Engineer: The target is a ubiquitin-like domain-containing protein from Stramenopiles, possibly just one domain of it: MADDIPNDASNGEDKKKSEAITIRVKDQSGEETFFKVKPNTKMEKIFSAYAQRKGVPVSALRFLLDGTRISGDQTPKMLELEDQDQIDCALEQVGGNAI

The starting design is an 82-residue minibinder: SYERRREERRRRIRRELRIIRRIKEEYAELAKKLYKLTRYLYEELGLSKRIAEELNNMIFEIDQNLDDIEEDLEEELEEVNQ

Here is the predicted structure of the unmutated complex.
Amino acid sequence: MADDIPNDASNGEDKKKSEAITIRVKDQSGEETFFKVKPNTKMEKIFSAYAQRKGVPVSALRFLLDGTRISGDQTPKMLELEDQDQIDCALEQVGGNAI
Amino acid sequence: SYERRREERRRRIRRELRIIRRIKEEYAELAKKLYKLTRYLYEELGLSKRIAEELNNMIFEIDQNLDDIEEDLEEELEEVNQ
């Protein structure tokens, strides 16, 4: 029970710049898209790549972590993303011109 | 002299930064085309989703590596300016 939380995380941060994690972007249909991302990559690059993979403008999409909208200026490190974490992708609800 | 060598190093790093930034711009345009091609192969020609995702991640990995090169050069320039 007490051994479930070993503490040695203080030095692992020095190597995270070169270590990629896999995140999952899940759309409203439940379809998942996987990204191998480095901790310092701006999220705007992930959003843009996701939109390009789907063939839609990035402005048509919004991205949420645990229900909170995330900004393109943030990074996986700032968001404290871990391997296999999920980001939700939804359509922006604006009139008419998203495509 | 040390000052001349510092200035020469500073100029070299700035030249390399201009080159990497141009390369990043060109790669961004290429990546758009590669993502479009991969989507076509998956949707129209039967490429498996798994292989399409692997290809897309290779495209994205190059983009991230170019960012790292620029960031490393910016850090090196900051060190020379001390």

What does the site look like?

Analyst: The binder's two helices lie against a largely basic surface that includes target Lys38, Lys45 and Arg53, with a nonpolar patch around target Phe35, Ile46 and Ala49. All structures and outcomes here are computed predictions, untested by experiment.

Engineer: In the binder, Arg14Leu/Lys49Arg replaces an arginine with no steady partner and a lysine paired with target Glu31. Does it loosen the hold?

Analyst: No, the predicted hold is firmer, and this variant becomes the incumbent. Arg49 only grazes target Glu31 and Glu32, while binder Phe60 gains packing on target Val37 and some contacts with target Lys38 disappear. That leaves no clear explanation.

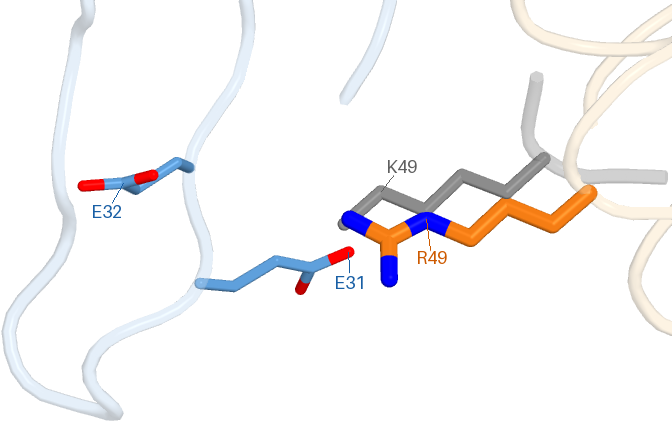
Lys49Arg beside target Glu31 and Glu32, with the old side chain gray, the new one orange and target residues blue. These views use one predicted model apiece and draw its polar contacts as dashes; the text goes by what most predictions agree on, which may be fewer bonds.

Engineer: Ala31 skims target Gln52, while Arg39 hydrogen-bonds to that residue's backbone and rests on target Gly55. Is Ala31His/Arg39Ser an upgrade?

Analyst: No, a predicted downgrade. His31 hydrogen-bonds to target Gln52, and Ser39 to the backbone of target Arg53, but these bonds may not repay the loss of arginine's packing.

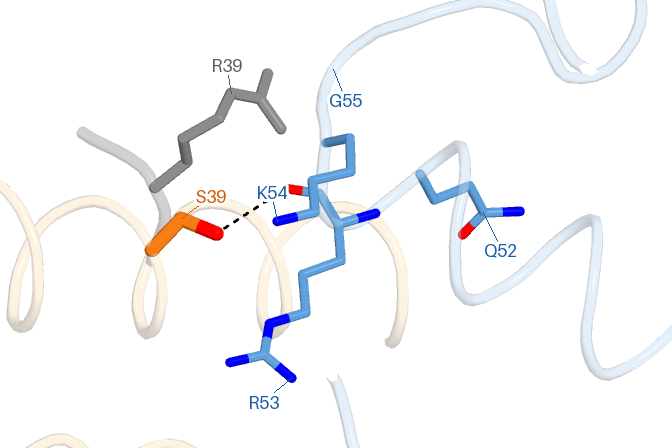
Arg39Ser beside target Gln52, Arg53, Lys54 and Gly55.

Engineer: Asn57 brushes target Phe34 and Arg53, and Glu76 has no lasting contact. Does Asn57Asp/Glu76Ala enhance affinity over the incumbent?

Analyst: No, predicted affinity is comparable, so the incumbent stays. Despite its charge, Asp57 still only brushes the same residues.

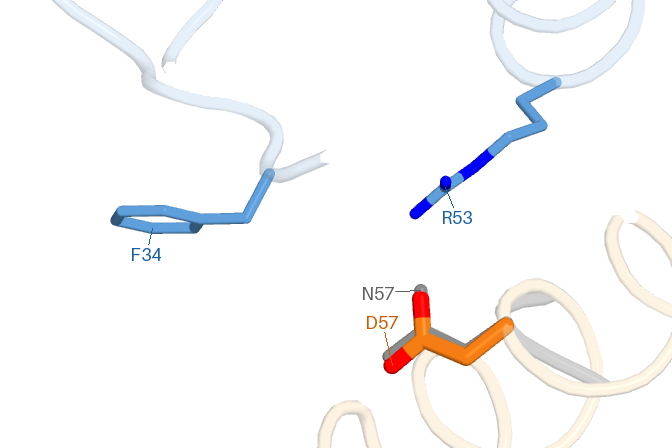
Asn57Asp near target Phe34 and Arg53.

Engineer: Lys32Ala/Asn57Asp combines that aspartate with trimming a lysine that grazes target Gln52. Does it weaken the hold?

Analyst: No, the modelled hold tightens, and both substitutions carry forward. Ala32 stays marginal, but Asp57 now forms a salt bridge with target Arg53. That pairing and reduced positive charge plausibly suit this basic surface, though neither substitution is isolated.

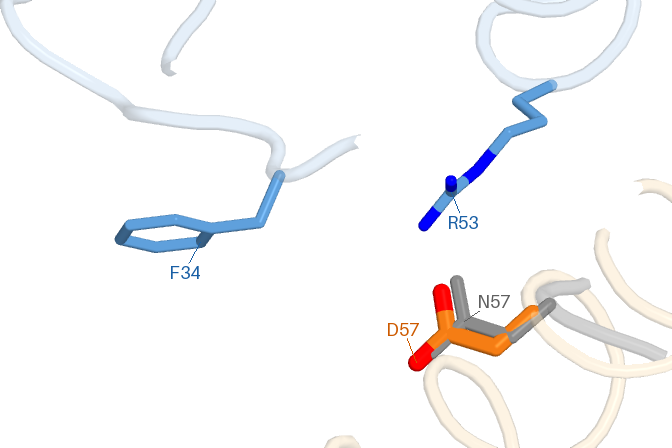
Asn57Asp with target Phe34 and Arg53.

Engineer: Tyr35 lies against target Ala49, Gln52 and Arg53, and Asp67 pairs with target Lys45. Is Tyr35Thr/Asp67Gln an upgrade?

Analyst: No, a large predicted downgrade, with no reliable placement of the binder. Losing aromatic packing and a charge pair together probably removes too much support.

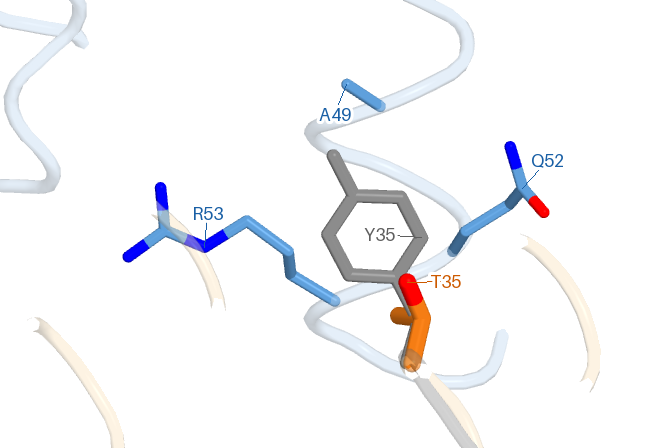
Tyr35Thr laid onto the earlier design's pose, beside target Ala49, Gln52 and Arg53.

Engineer: In the incumbent, Arg49 pairs with target Glu31, and Gln64 hydrogen-bonds to target Thr41 and the backbone of target Lys36 and Lys38. Does Arg49Asn/Gln64Tyr enhance affinity?

Analyst: No, predicted affinity is greatly diminished. Asn49 loses contact, while Tyr64 lies against target Val37, Lys38 and Thr41, keeping the Lys38 backbone bond. Added packing apparently cannot replace the lost polar interactions.

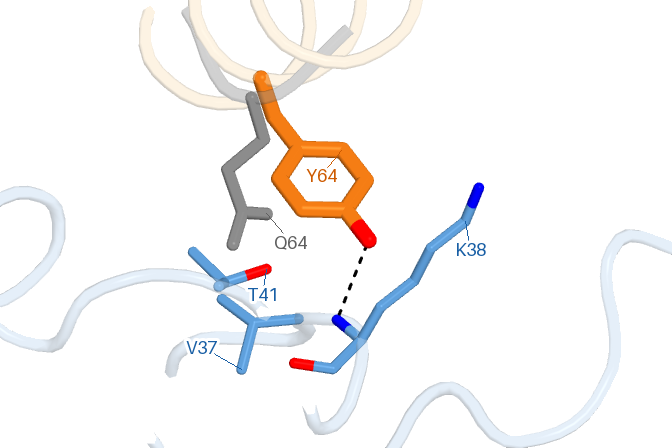
Gln64Tyr near target Val37, Lys38 and Thr41, with the old binder laid onto the new pose.

Engineer: Arg22Glu/Glu25Ala changes residues that make no steady contact with the target. Does it reduce the hold?

Analyst: No, the predicted hold is about the same, and the incumbent stays. Both positions remain unengaged, although binder Glu71 gains a hydrogen bond to target Asn40.

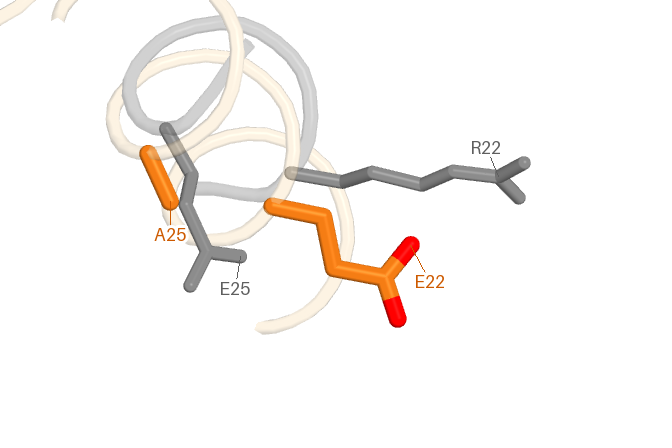
Arg22Glu/Glu25Ala, with no target residue close enough to draw.

Engineer: Ala32Leu/Gln64Arg replaces the alanine skimming target Gln52 and the glutamine bonded to target Lys36, Lys38 and Thr41. Is it an upgrade?

Analyst: No, a steep downgrade in the predictions. Leu32 packs against target Gln52, but Arg64 gives up the glutamine's hydrogen bonds and puts positive charge beside target Lys36, which is the likelier problem.

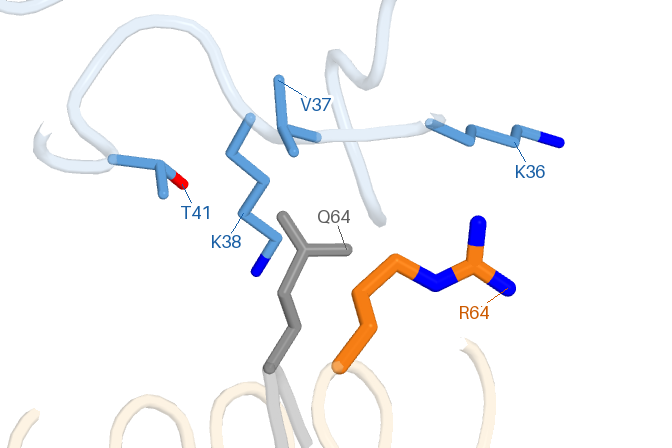
Gln64Arg among target Lys36, Val37, Lys38 and Thr41.

Engineer: Ala32Lys/Lys36Ala restores lysine beside target Gln52 and removes the binder's own Lys36, which has no steady partner. Is affinity enhanced?

Analyst: No, computed affinity is comparable, and neither substitution is kept. Lys32 meets target Gln52 through packing and a backbone hydrogen bond. Alanine therefore seems inessential at this position.

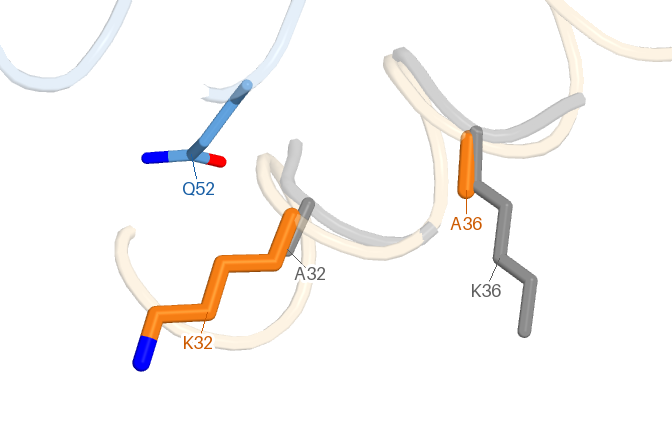
Ala32Lys/Lys36Ala with target Gln52.

Engineer: Ala32Lys/Leu37Glu makes the same restoration while replacing Leu37, also without a steady target contact. Does the hold suffer?

Analyst: Yes, the predicted hold is reduced. Lys32 meets target Gln52 as before, and Glu37 finds no partner. Since Lys32 is tolerated in the previous variant, suspicion falls on Glu37, perhaps through an effect on the binder's own fold.

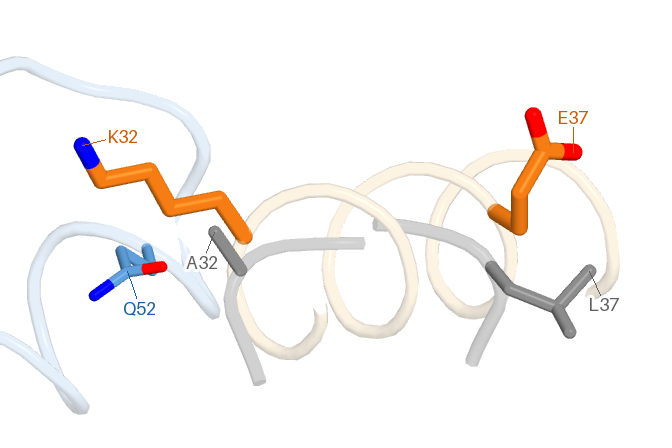
Ala32Lys/Leu37Glu with target Gln52.

Engineer: Asn56 rests on target Arg53, and Asp68 forms a salt bridge with target Lys38. Is Asn56Thr/Asp68Asn an upgrade?

Analyst: No, a major predicted downgrade. Thr56 adds hydrogen bonding to target Arg53, but Asn68 meets target Lys38 without a charge, and binder Gln64 loses its bonds to the target backbone. Those losses probably outweigh the gain.

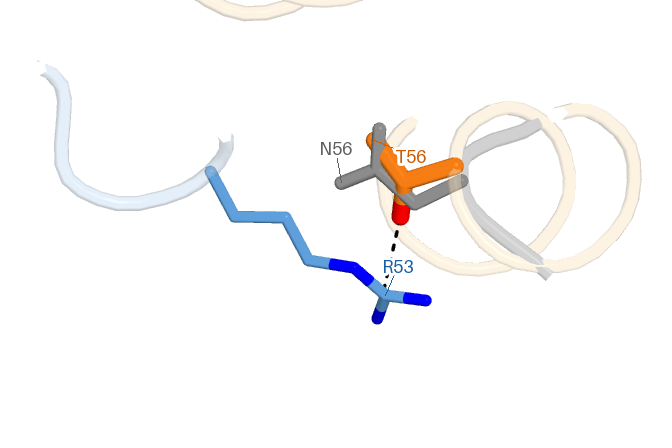
Asn56Thr beside target Arg53.

Engineer: Arg22Glu/Glu25Lys reverses the charges at two positions outside the interface. Does it enhance affinity?

Analyst: No, expected affinity is comparable, so the incumbent remains. Neither new residue engages the target, and net charge is unchanged, which may explain the indifference.

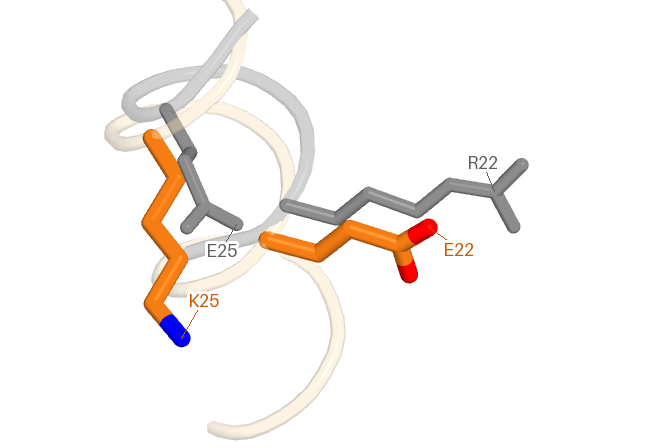
Arg22Glu/Glu25Lys, with no target residue near enough to show.

Engineer: Glu43 lacks a steady partner, while Asn56 lies on target Arg53. Does Glu43Asn/Asn56Phe loosen the hold?

Analyst: No, the predicted hold is firmer, making this the incumbent. Asn43 stays unengaged, and both Phe56 and binder Arg39 pack against target Arg53, although binder Phe60, Asp63 and Gln64 shed some contacts. An aromatic ring suits arginine's flat face, but either substitution could contribute.

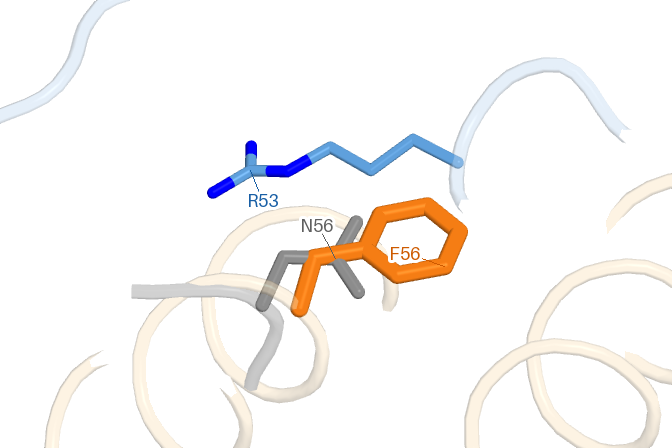
Asn56Phe beside target Arg53.

Engineer: Glu16 makes no lasting contact, and Asp57 pairs with target Arg53. Is Glu16Arg/Asp57Asn an upgrade?

Analyst: No, a large computed downgrade. Asn57 offers target Arg53 a hydrogen bond in place of the salt bridge. Both substitutions also make the binder more positive, which this site probably disfavors.

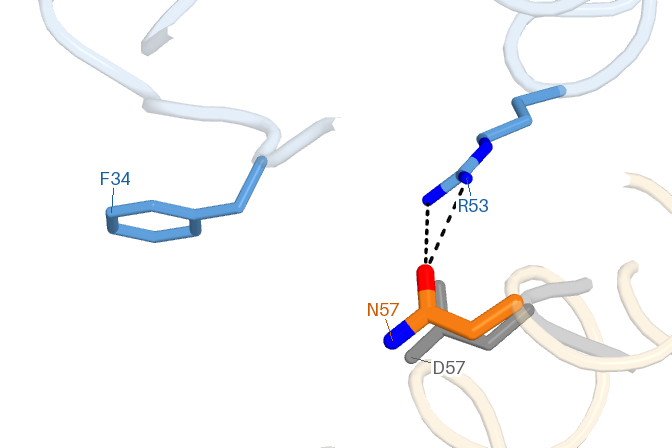
Asp57Asn near target Phe34 and Arg53.

Engineer: Phe56Tyr/Asp57Asn changes both the ring and the acid that meet target Arg53. Is affinity enhanced over the incumbent?

Analyst: No, predicted affinity is diminished. Tyr56 preserves the packing, while Asn57 merely grazes target Phe34 and Arg53. The lost salt bridge, shared with the previous variant, is the likely cause.

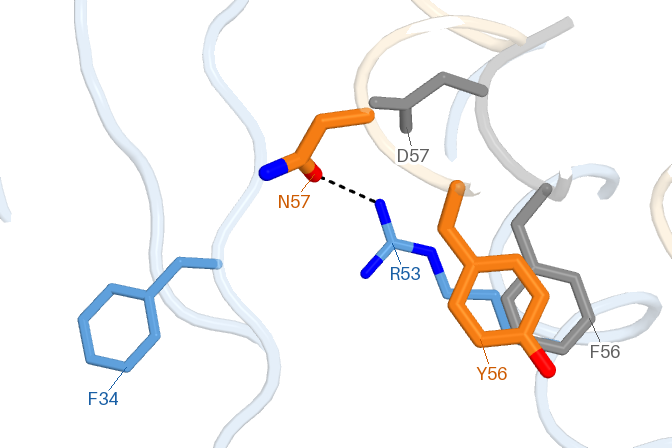
Phe56Tyr/Asp57Asn near target Phe34 and Arg53.

Engineer: Arg39 bonds to the backbone of target Gln52 and lies along target Arg53 and Gly55, while Asp68 pairs with target Lys38. Does Arg39Ser/Asp68Gln reduce the hold?

Analyst: Yes, the predicted hold falls sharply, and no dependable bound arrangement emerges. Removing supports from both helices at once may be responsible.

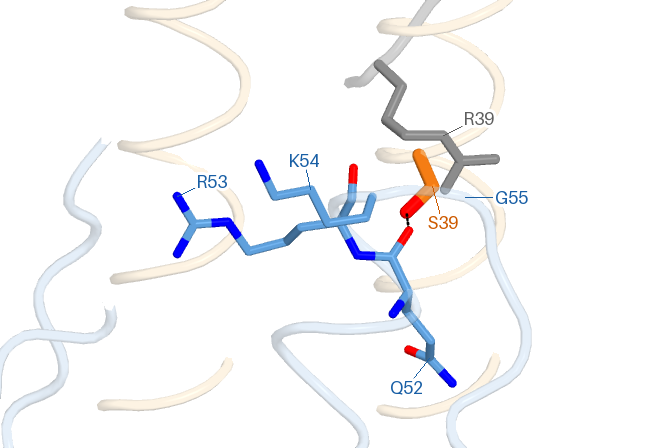
Arg39Ser with target Gln52, Arg53, Lys54 and Gly55.

Engineer: Arg39Glu/Arg49His replaces that same arginine and the one paired with target Glu31. Is it an upgrade?

Analyst: No, a severe predicted downgrade. Glu39 retains only packing on target Arg53, and His49 has no steady contact. Target Arg53 also switches its salt bridge from binder Asp57 to binder Glu53. Extra negative charge apparently cannot compensate for the arginines' specific contacts.

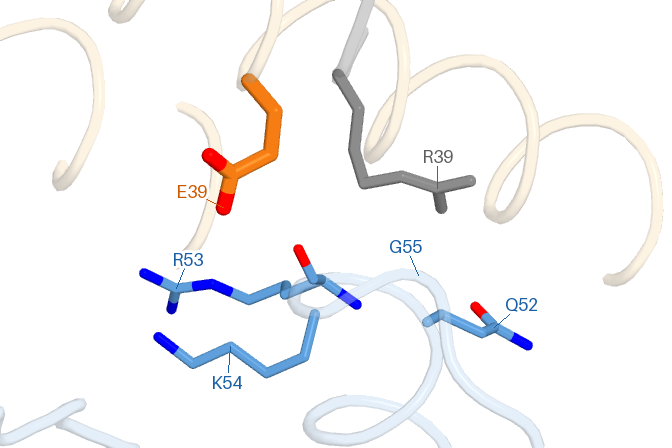
Arg39Glu beside target Gln52, Arg53, Lys54 and Gly55.

Engineer: Phe56Arg/Asp68Trp replaces the ring on target Arg53 and the acid at target Lys38. Does it enhance affinity?

Analyst: No, modelled affinity is much diminished, and the binder shifts. Arg56 pairs with target Glu31 but sits near the like-charged target Arg53, while Trp68 lies against target Ala20, Lys36 and Lys38. New salt bridges elsewhere seem insufficient, as binder Tyr35 and Arg39 lose contacts.

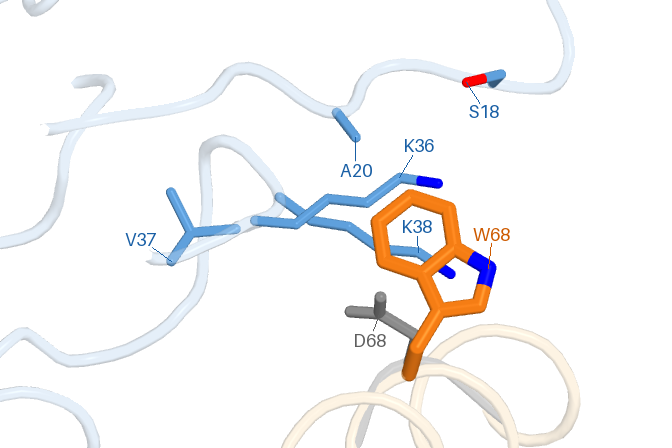
Asp68Trp near target Ala20, Lys36 and Lys38, with the old binder laid onto the new pose.

Engineer: Asp67 and Asp72 pair with target Lys45 and Lys16, respectively. Does Asp67Gln/Asp72Gln weaken the hold?

Analyst: Yes, the predicted hold is far weaker. Gln67 hardly reaches target Lys45, and Gln72 has no steady partner, suggesting that these lysines favor charged partners over merely polar ones.

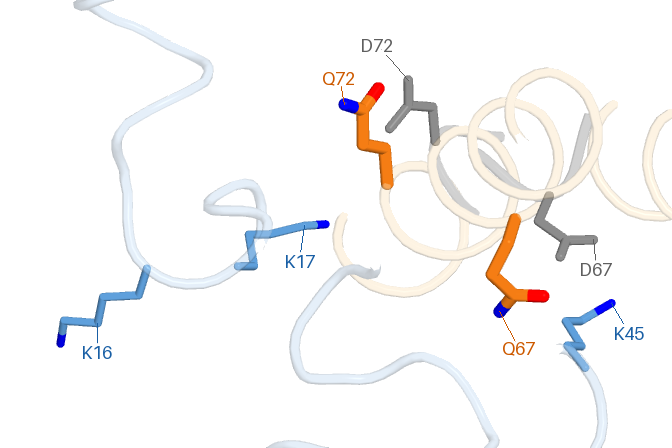
Asp67Gln/Asp72Gln with target Lys16, Lys17 and Lys45.

Engineer: Which design comes out best overall?

Analyst: The one carrying Arg14Leu/Lys32Ala/Glu43Asn/Lys49Arg/Asn56Phe/Asn57Asp, which is predicted to be far better than the start and has a confidently modelled interface: SYERRREERRRRILRELRIIRRIKEEYAELAAKLYKLTRYLYNELGLSRRIAEELFDMIFEIDQNLDDIEEDLEEELEEVNQ

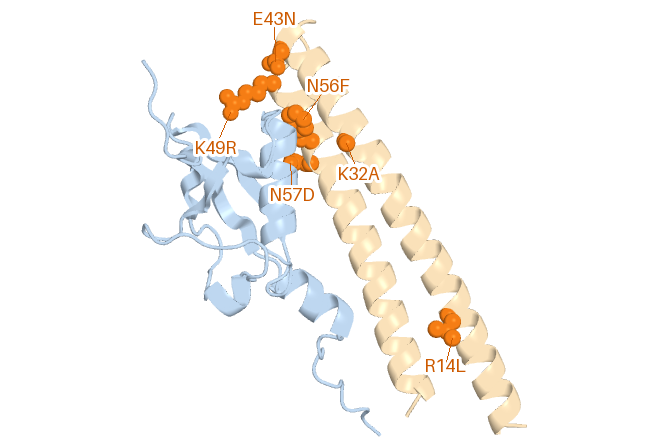
The whole final complex, with the target pale blue, the binder pale orange and side chains that differ from the start as orange spheres.

Engineer: What does this target want from a binder?

Analyst: The predictions favor acids along the second helix, facing the target's basic residues: binder Asp57 at target Arg53, Asp63 and Asp67 at target Lys45, Asp68 at target Lys38, and Asp72 at target Lys16. Aromatic rings supply packing, with Tyr35 on target Ala49, Gln52 and Arg53, Phe56 on target Arg53, and the unvaried Phe60 on target Phe35, Val37, Lys45 and Ala49. Positive side chains suit particular spots, with Arg39 reaching the backbone of target Gln52 and Arg49 pairing with target Glu31.

Because the substitutions come in pairs, individual roles remain inferences. Still, the predictions favor keeping binder Gln64, even though it is not among the final design's main contacts, since variants with tyrosine or arginine there fare far worse. They tolerate changes at binder positions 22 and 25. They disfavor neutralizing the interface aspartates, shortening binder Tyr35 or Arg39, and placing positive charge against target Lys36 or Arg53 from binder positions 64 or 56.